Reading a minibinder against a PDZ domain

The starting design is a helical minibinder of 91 residues, resting mainly through its first and fifth helices against a PDZ domain of human Multiple PDZ domain protein. All structures and binding effects here are computed; none was measured.

Target sequence: HIELEKGSKGLGFSILDYQDPIDPASTVIIIRSLVPGGIAEKDGRLLPGDRLMFVNDVNLENSSLEEAVEALKGAPSGTVRIGVAKP

Starting binder sequence: GLLSERAYYEIAFALLENMTEEEVEEMFAGDESFRETAKEVVAERMPDFPYREAILEALDDEEFRRELRKKMEDVVEIAFGPELAEAVRRR

Predicted starting complex, target first:
Amino acid sequence: HIELEKGSKGLGFSILDYQDPIDPASTVIIIRSLVPGGIAEKDGRLLPGDRLMFVNDVNLENSSLEEAVEALKGAPSGTVRIGVAKP
Amino acid sequence: GLLSERAYYEIAFALLENMTEEEVEEMFAGDESFRETAKEVVAERMPDFPYREAILEALDDEEFRRELRKKMEDVVEIAFGPELAEAVRRR
């Protein structure tokens, strides 16, 4: 996993859900884009298209986009643990 | 039918991807600013976005703008942080 420092500028990325066309119950949350100059971009380990597997203790495998938003929004300021898988 | 919550989040992330923090702050100055800015971003900066024409039409509907505004507040918090999100929520 990676660790990002969530501060006053947030995490600095956006997400999208991807639904497997063969298995519609299977949802993958991906990094859509990085905010220029944001913490995720400066860190350099997250890239657009990467799969977001978890945020802290919240598993995002088969999550809805809404659930992923809540997990990211709800992550406390400070060190955030992010599980990432490459496509 | 009405858009799902997921659809509003998808639109919100796409809009934010094409905007600066200053533009987002100006967008939330009022309902007319929100409508005008959102239409400009969709029309000028998002030529390949699916449902682009439908979104441009929907932005004239007050209920659509209200829901999109709410979702934009959450997306702003993730992308730009809690201070900007607090500021836009107060508007």

On the binder's helix 1, Tyr9 lies against target Leu65, Glu66 and Val69, and Phe13 against Ser14, Ile15 and Val69. Binder Arg6 and Glu17 form salt bridges with target Asp17 and Arg32. Helix 5 reaches the target's Leu11–Gly12 loop through backbone hydrogen bonds. Replacements always refer to the binder, and each variant is built on, and compared with, the best design so far, the incumbent.

What does p.Glu5Asp do? Result: it is predicted to be neutral. The shorter acid in helix 1 still touches target Glu66 and eases the close approach of like charges, without evident benefit.

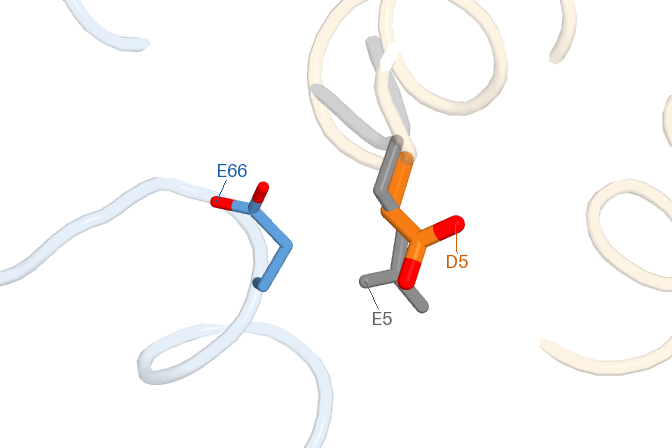
The p.Glu5Asp replacement beside target Glu66, with the old side chain gray, the new one orange and target residues blue. The close-ups each come from a single predicted structure, whose polar contacts are dashed; some don't hold up in repeat predictions, and the text doesn't count them.

How does p.Ala79Met fare? Result: it is predicted to strengthen binding and becomes the incumbent. Alanine in helix 5 offered a backbone hydrogen bond to target Gly12. That bond is absent from this model, but methionine reaches target Ser14 and Val35, and binder Glu17 gains a hydrogen bond to Ser14. The long, flexible side chain probably covers surface that alanine cannot.

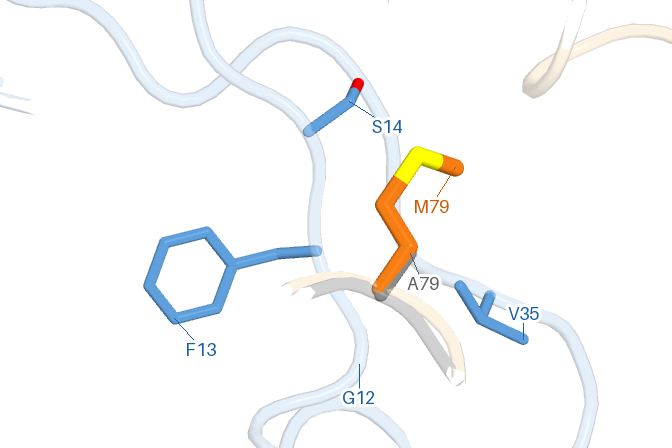
The p.Ala79Met replacement with target Gly12, Phe13, Ser14 and Val35.

What follows from p.Glu5Ala with p.Ala29Leu? Result: no change in binding is expected. Alanine keeps the contact with target Glu66, while position 29 in helix 2 stays off the interface.

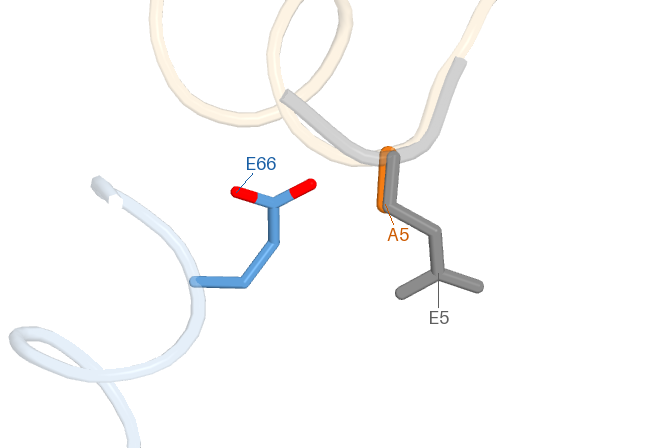
The p.Glu5Ala replacement beside target Glu66.

What about p.Asp74Ile with p.Ile78Ser? Result: the pair is predicted to weaken binding greatly. In helix 5, position 74 loses its salt bridge to target Lys73. Ser78 keeps the backbone bond to target Leu11 but loses the one to Gly12, along with isoleucine's contacts with Val69, Leu72 and Lys73. Removing that hydrophobic bulk is a likely cause, though neither replacement is tested alone.

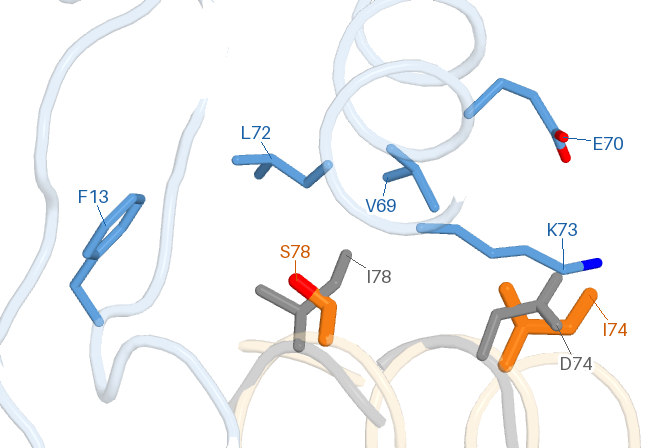
The p.Ile78Ser and p.Asp74Ile replacements with target Val69, Glu70, Leu72 and Lys73.

Does p.Glu17Gln with p.Phe80Trp shift anything? Result: the combination is predicted to be neutral. Glutamine gives up the salt bridge to target Arg32 but hydrogen-bonds to Ser14 and Ser33, which may compensate. Tryptophan in helix 5 rests against target Val35, as phenylalanine did.

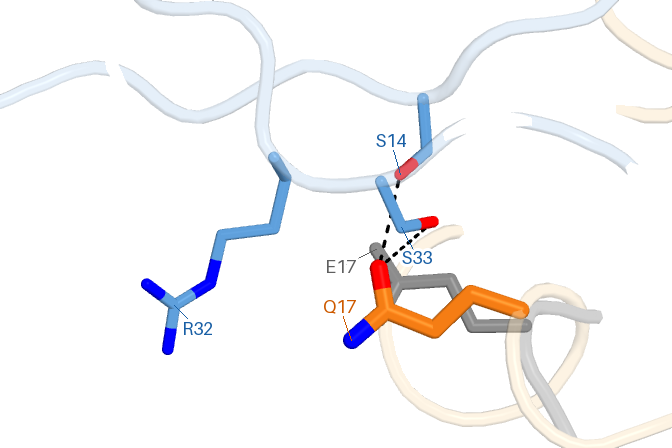
The p.Glu17Gln replacement with target Ser14, Arg32 and Ser33.

And p.Asp48Gly? Result: it performs like the incumbent in silico. This binder loop position makes no lasting contact with the target in either form.

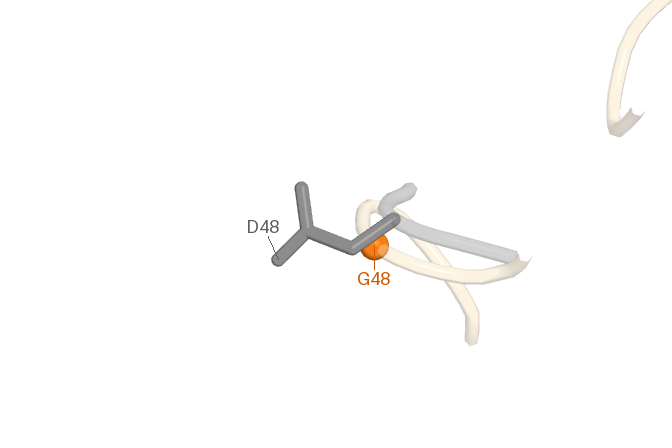
The p.Asp48Gly replacement, with no target residue near enough to show.

What happens with p.Glu10Arg? Result: it is expected neither to help nor to hurt. Arginine in helix 1 keeps the contact with target Leu16 and adds a salt bridge and a hydrogen bond to Asp17. These attractive contacts bring no predicted gain, perhaps because exposed charges already interact well with water.

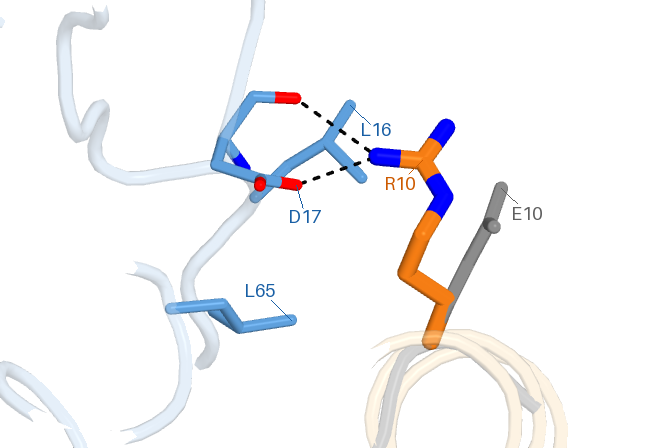
The p.Glu10Arg replacement with target Leu16, Asp17 and Leu65.

How does p.Glu5Ala behave alone? Result: predicted binding holds steady. Alanine still meets target Glu66, suggesting that the acid contributes little.

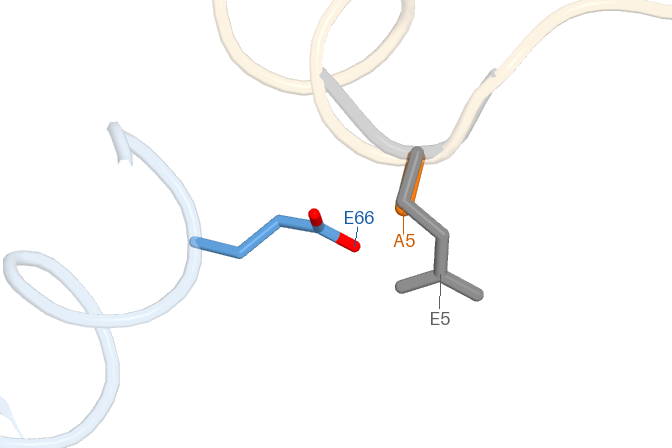
The p.Glu5Ala replacement next to target Glu66.

What comes of p.Ala14Glu with p.Glu17Phe? Result: the variant underperforms in silico. In helix 1, Ala14 only grazed target Arg32, and Glu14 forms a salt bridge with it. Phe17, however, touches only Ser33, losing its own bridge to Arg32 and the hydrogen bond to Ser14. An aromatic ring may suit this polar patch poorly, but the two effects cannot be separated.

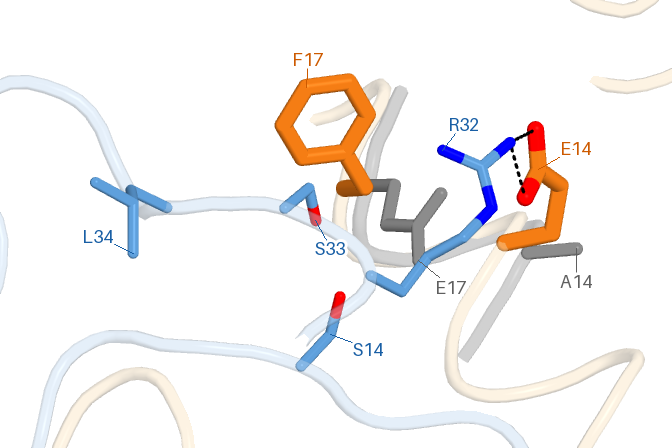
The p.Glu17Phe and p.Ala14Glu replacements with target Ser14, Arg32 and Ser33.

How do p.Glu17Arg and p.Asp74Met fare together? Result: their predicted effect is neutral. Arg17 brings a like charge near target Arg32 and loses the bond to Ser14, yet still touches Arg32 and Ser33. Met74 rests against target Lys73, whose salt bridge passes to binder Glu77. Neither original acid appears indispensable.

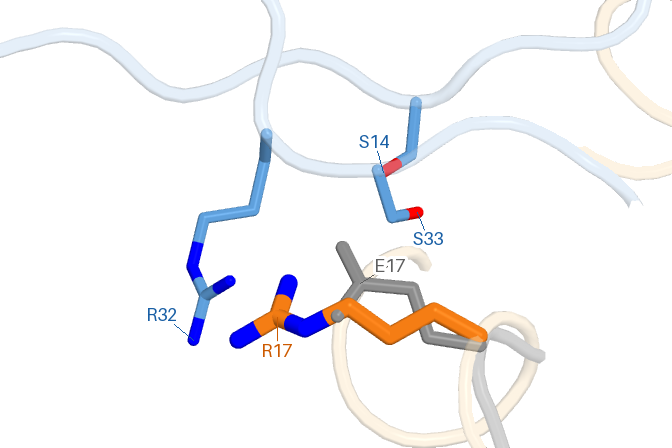
The p.Glu17Arg replacement with target Ser14, Arg32 and Ser33.

What does p.Pro82Ile bring? Result: binding is predicted to stay level. Proline in helix 6 leaned on target Ser8, whereas isoleucine forms a backbone hydrogen bond with it, apparently an even trade.

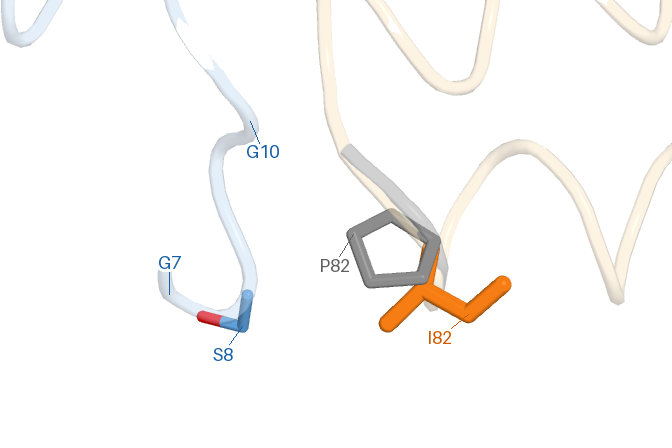
The p.Pro82Ile replacement with target Gly7, Ser8 and Gly10.

What about p.Asp74Glu with p.Phe80Asp? Result: the pair is predicted to diminish binding. Glu74 preserves the salt bridge to target Lys73, but Asp80 only brushes Val35 and the Ser8–Gly10 loop. Binder Glu21 also loses its bridge to target Lys9, and Ile78 its backbone bond to Gly12. Putting a charge in place of the ring seems the likelier cause, although it is not isolated.

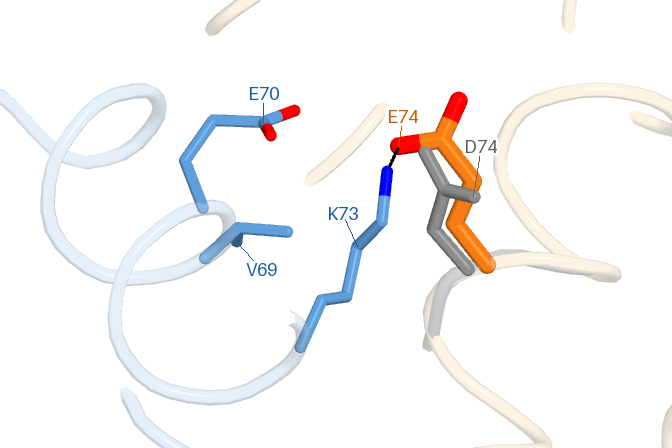
The p.Asp74Glu replacement with target Val69, Glu70 and Lys73.

What is the effect of p.Gly1Ser with p.Leu3Tyr? Result: this variant outperforms the incumbent in silico and takes its place, carrying Met79 along. Neither position in the binder's opening loop holds a contact with the target before or after. The contacts do not explain the gain, and neither replacement can claim it alone.

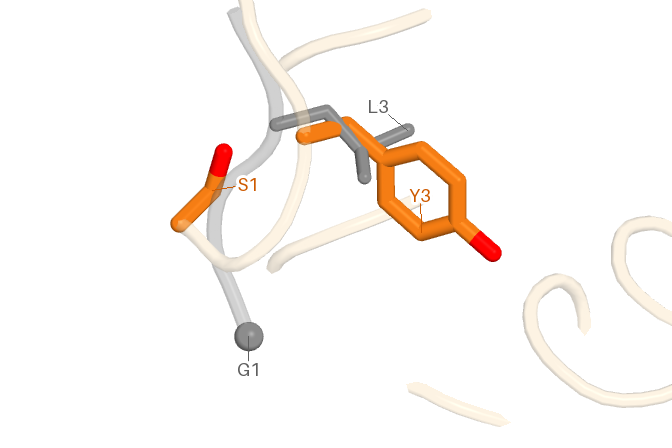
The p.Gly1Ser and p.Leu3Tyr replacements, with no target residue near enough to show.

Does p.Pro82Gly matter? Result: it is predicted to be neutral. Glycine has only a faint contact with target Ser8, so proline's closer fit seems dispensable.

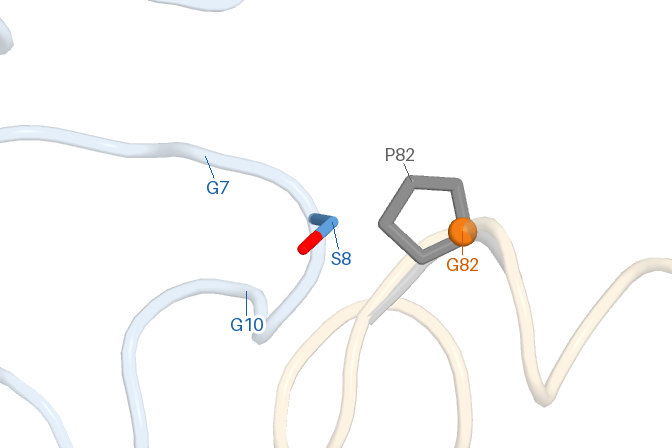
The p.Pro82Gly replacement with target Gly7, Ser8 and Gly10.

What do p.Glu5Ala and p.Val75Ala do together? Result: they are expected to leave binding unchanged. Ala5 removes a like charge beside target Glu66, and position 75 in helix 5 stays off the interface. A new backbone bond between binder Gly81 and target Lys9 brings no evident advantage.

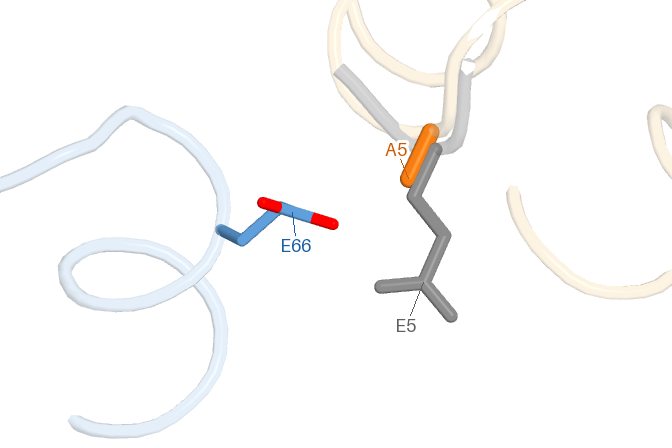
The p.Glu5Ala replacement alongside target Glu66.

How does p.Glu10Arg fare in this incumbent? Result: again the prediction is neutral. Arginine keeps target Leu16 and gains the same bonds to Asp17, while binder Arg6 loses contact with target Leu65.

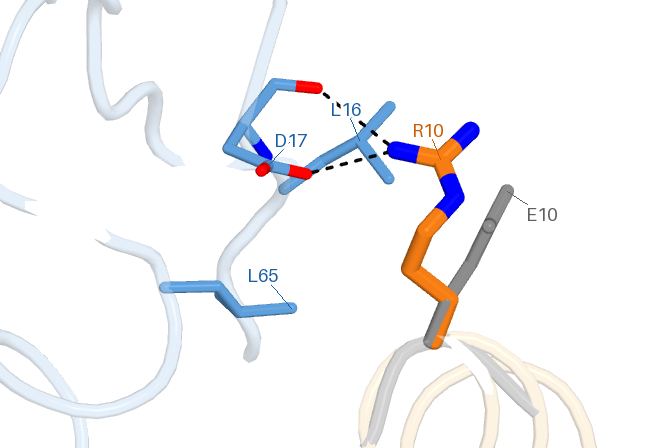
The p.Glu10Arg replacement near target Leu16, Asp17 and Leu65.

What happens with p.Met79Phe? Result: it is predicted to be deleterious. In this incumbent, Met79 has a backbone bond to target Gly12 as well as contacts with Ser14 and Val35. Phenylalanine keeps those contacts and adds target Phe13, but loses the bond. A rigid ring may fit less comfortably here than a flexible chain.

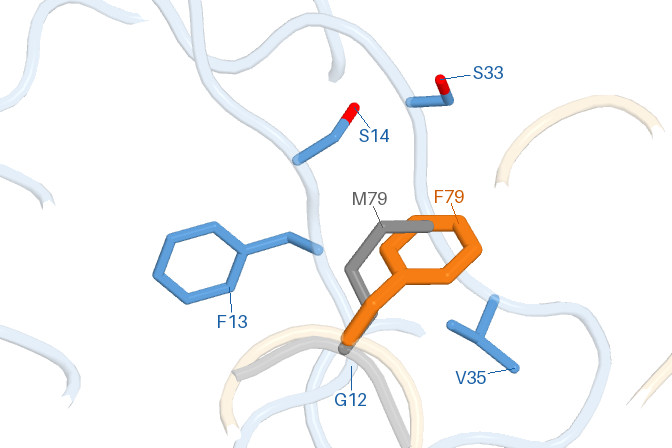
The p.Met79Phe replacement with target Gly12, Phe13, Ser14 and Val35.

What does p.Arg6Lys do? Result: it is expected to hurt binding. Lysine retains the salt bridge to target Asp17, the contact with Leu65 and the hydrogen bond to Glu66. However, binder Glu10 no longer rests on target Leu16, nor binder Glu17 on Ser33. Arginine's broader charged group may seat helix 1 better.

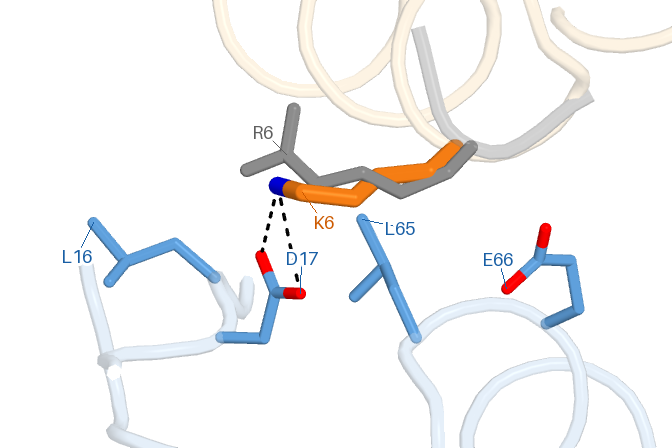
The p.Arg6Lys replacement with target Leu16, Asp17, Leu65 and Glu66.

The overall best design carries p.Gly1Ser, p.Leu3Tyr and p.Ala79Met. It far outperforms the start in silico, and its interface is predicted with confidence.

Final binder sequence: SLYSERAYYEIAFALLENMTEEEVEEMFAGDESFRETAKEVVAERMPDFPYREAILEALDDEEFRRELRKKMEDVVEIMFGPELAEAVRRR

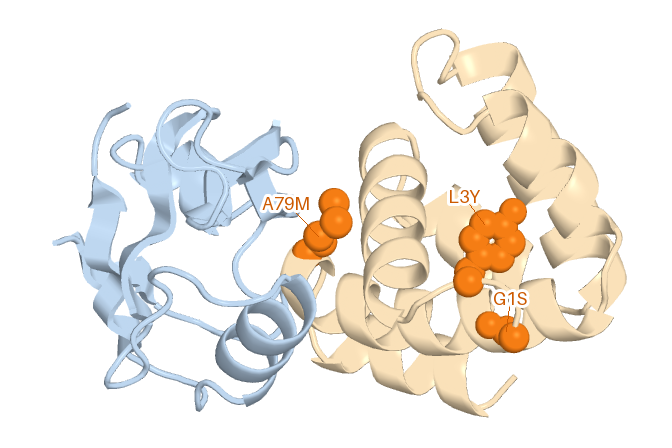
The whole final complex, with the target pale blue, the binder pale orange and side chains that differ from the start as orange spheres.

For this target, the predictions favor a hydrophobic centre on binder helix 5: isoleucine at 78 against target Val69 and Leu72, flexible methionine at 79 against Ser14 and Val35, and an aromatic residue at 80, with backbone bonds to the Leu11–Gly12 loop. Binder Tyr9 and Phe13 also carry the interface, though they are never varied. Arginine is preferred to lysine at 6, and long polar side chains suit 17. Ser1 and Tyr3 are favored as a pair, for reasons unknown.

Binder positions 5, 10 and 82 tolerate the replacements tried, and an extra salt bridge alone earns no predicted gain. The predictions argue against phenylalanine at 79 and, less certainly because they come from paired replacements, against serine at 78, aspartate at 80 and phenylalanine at 17.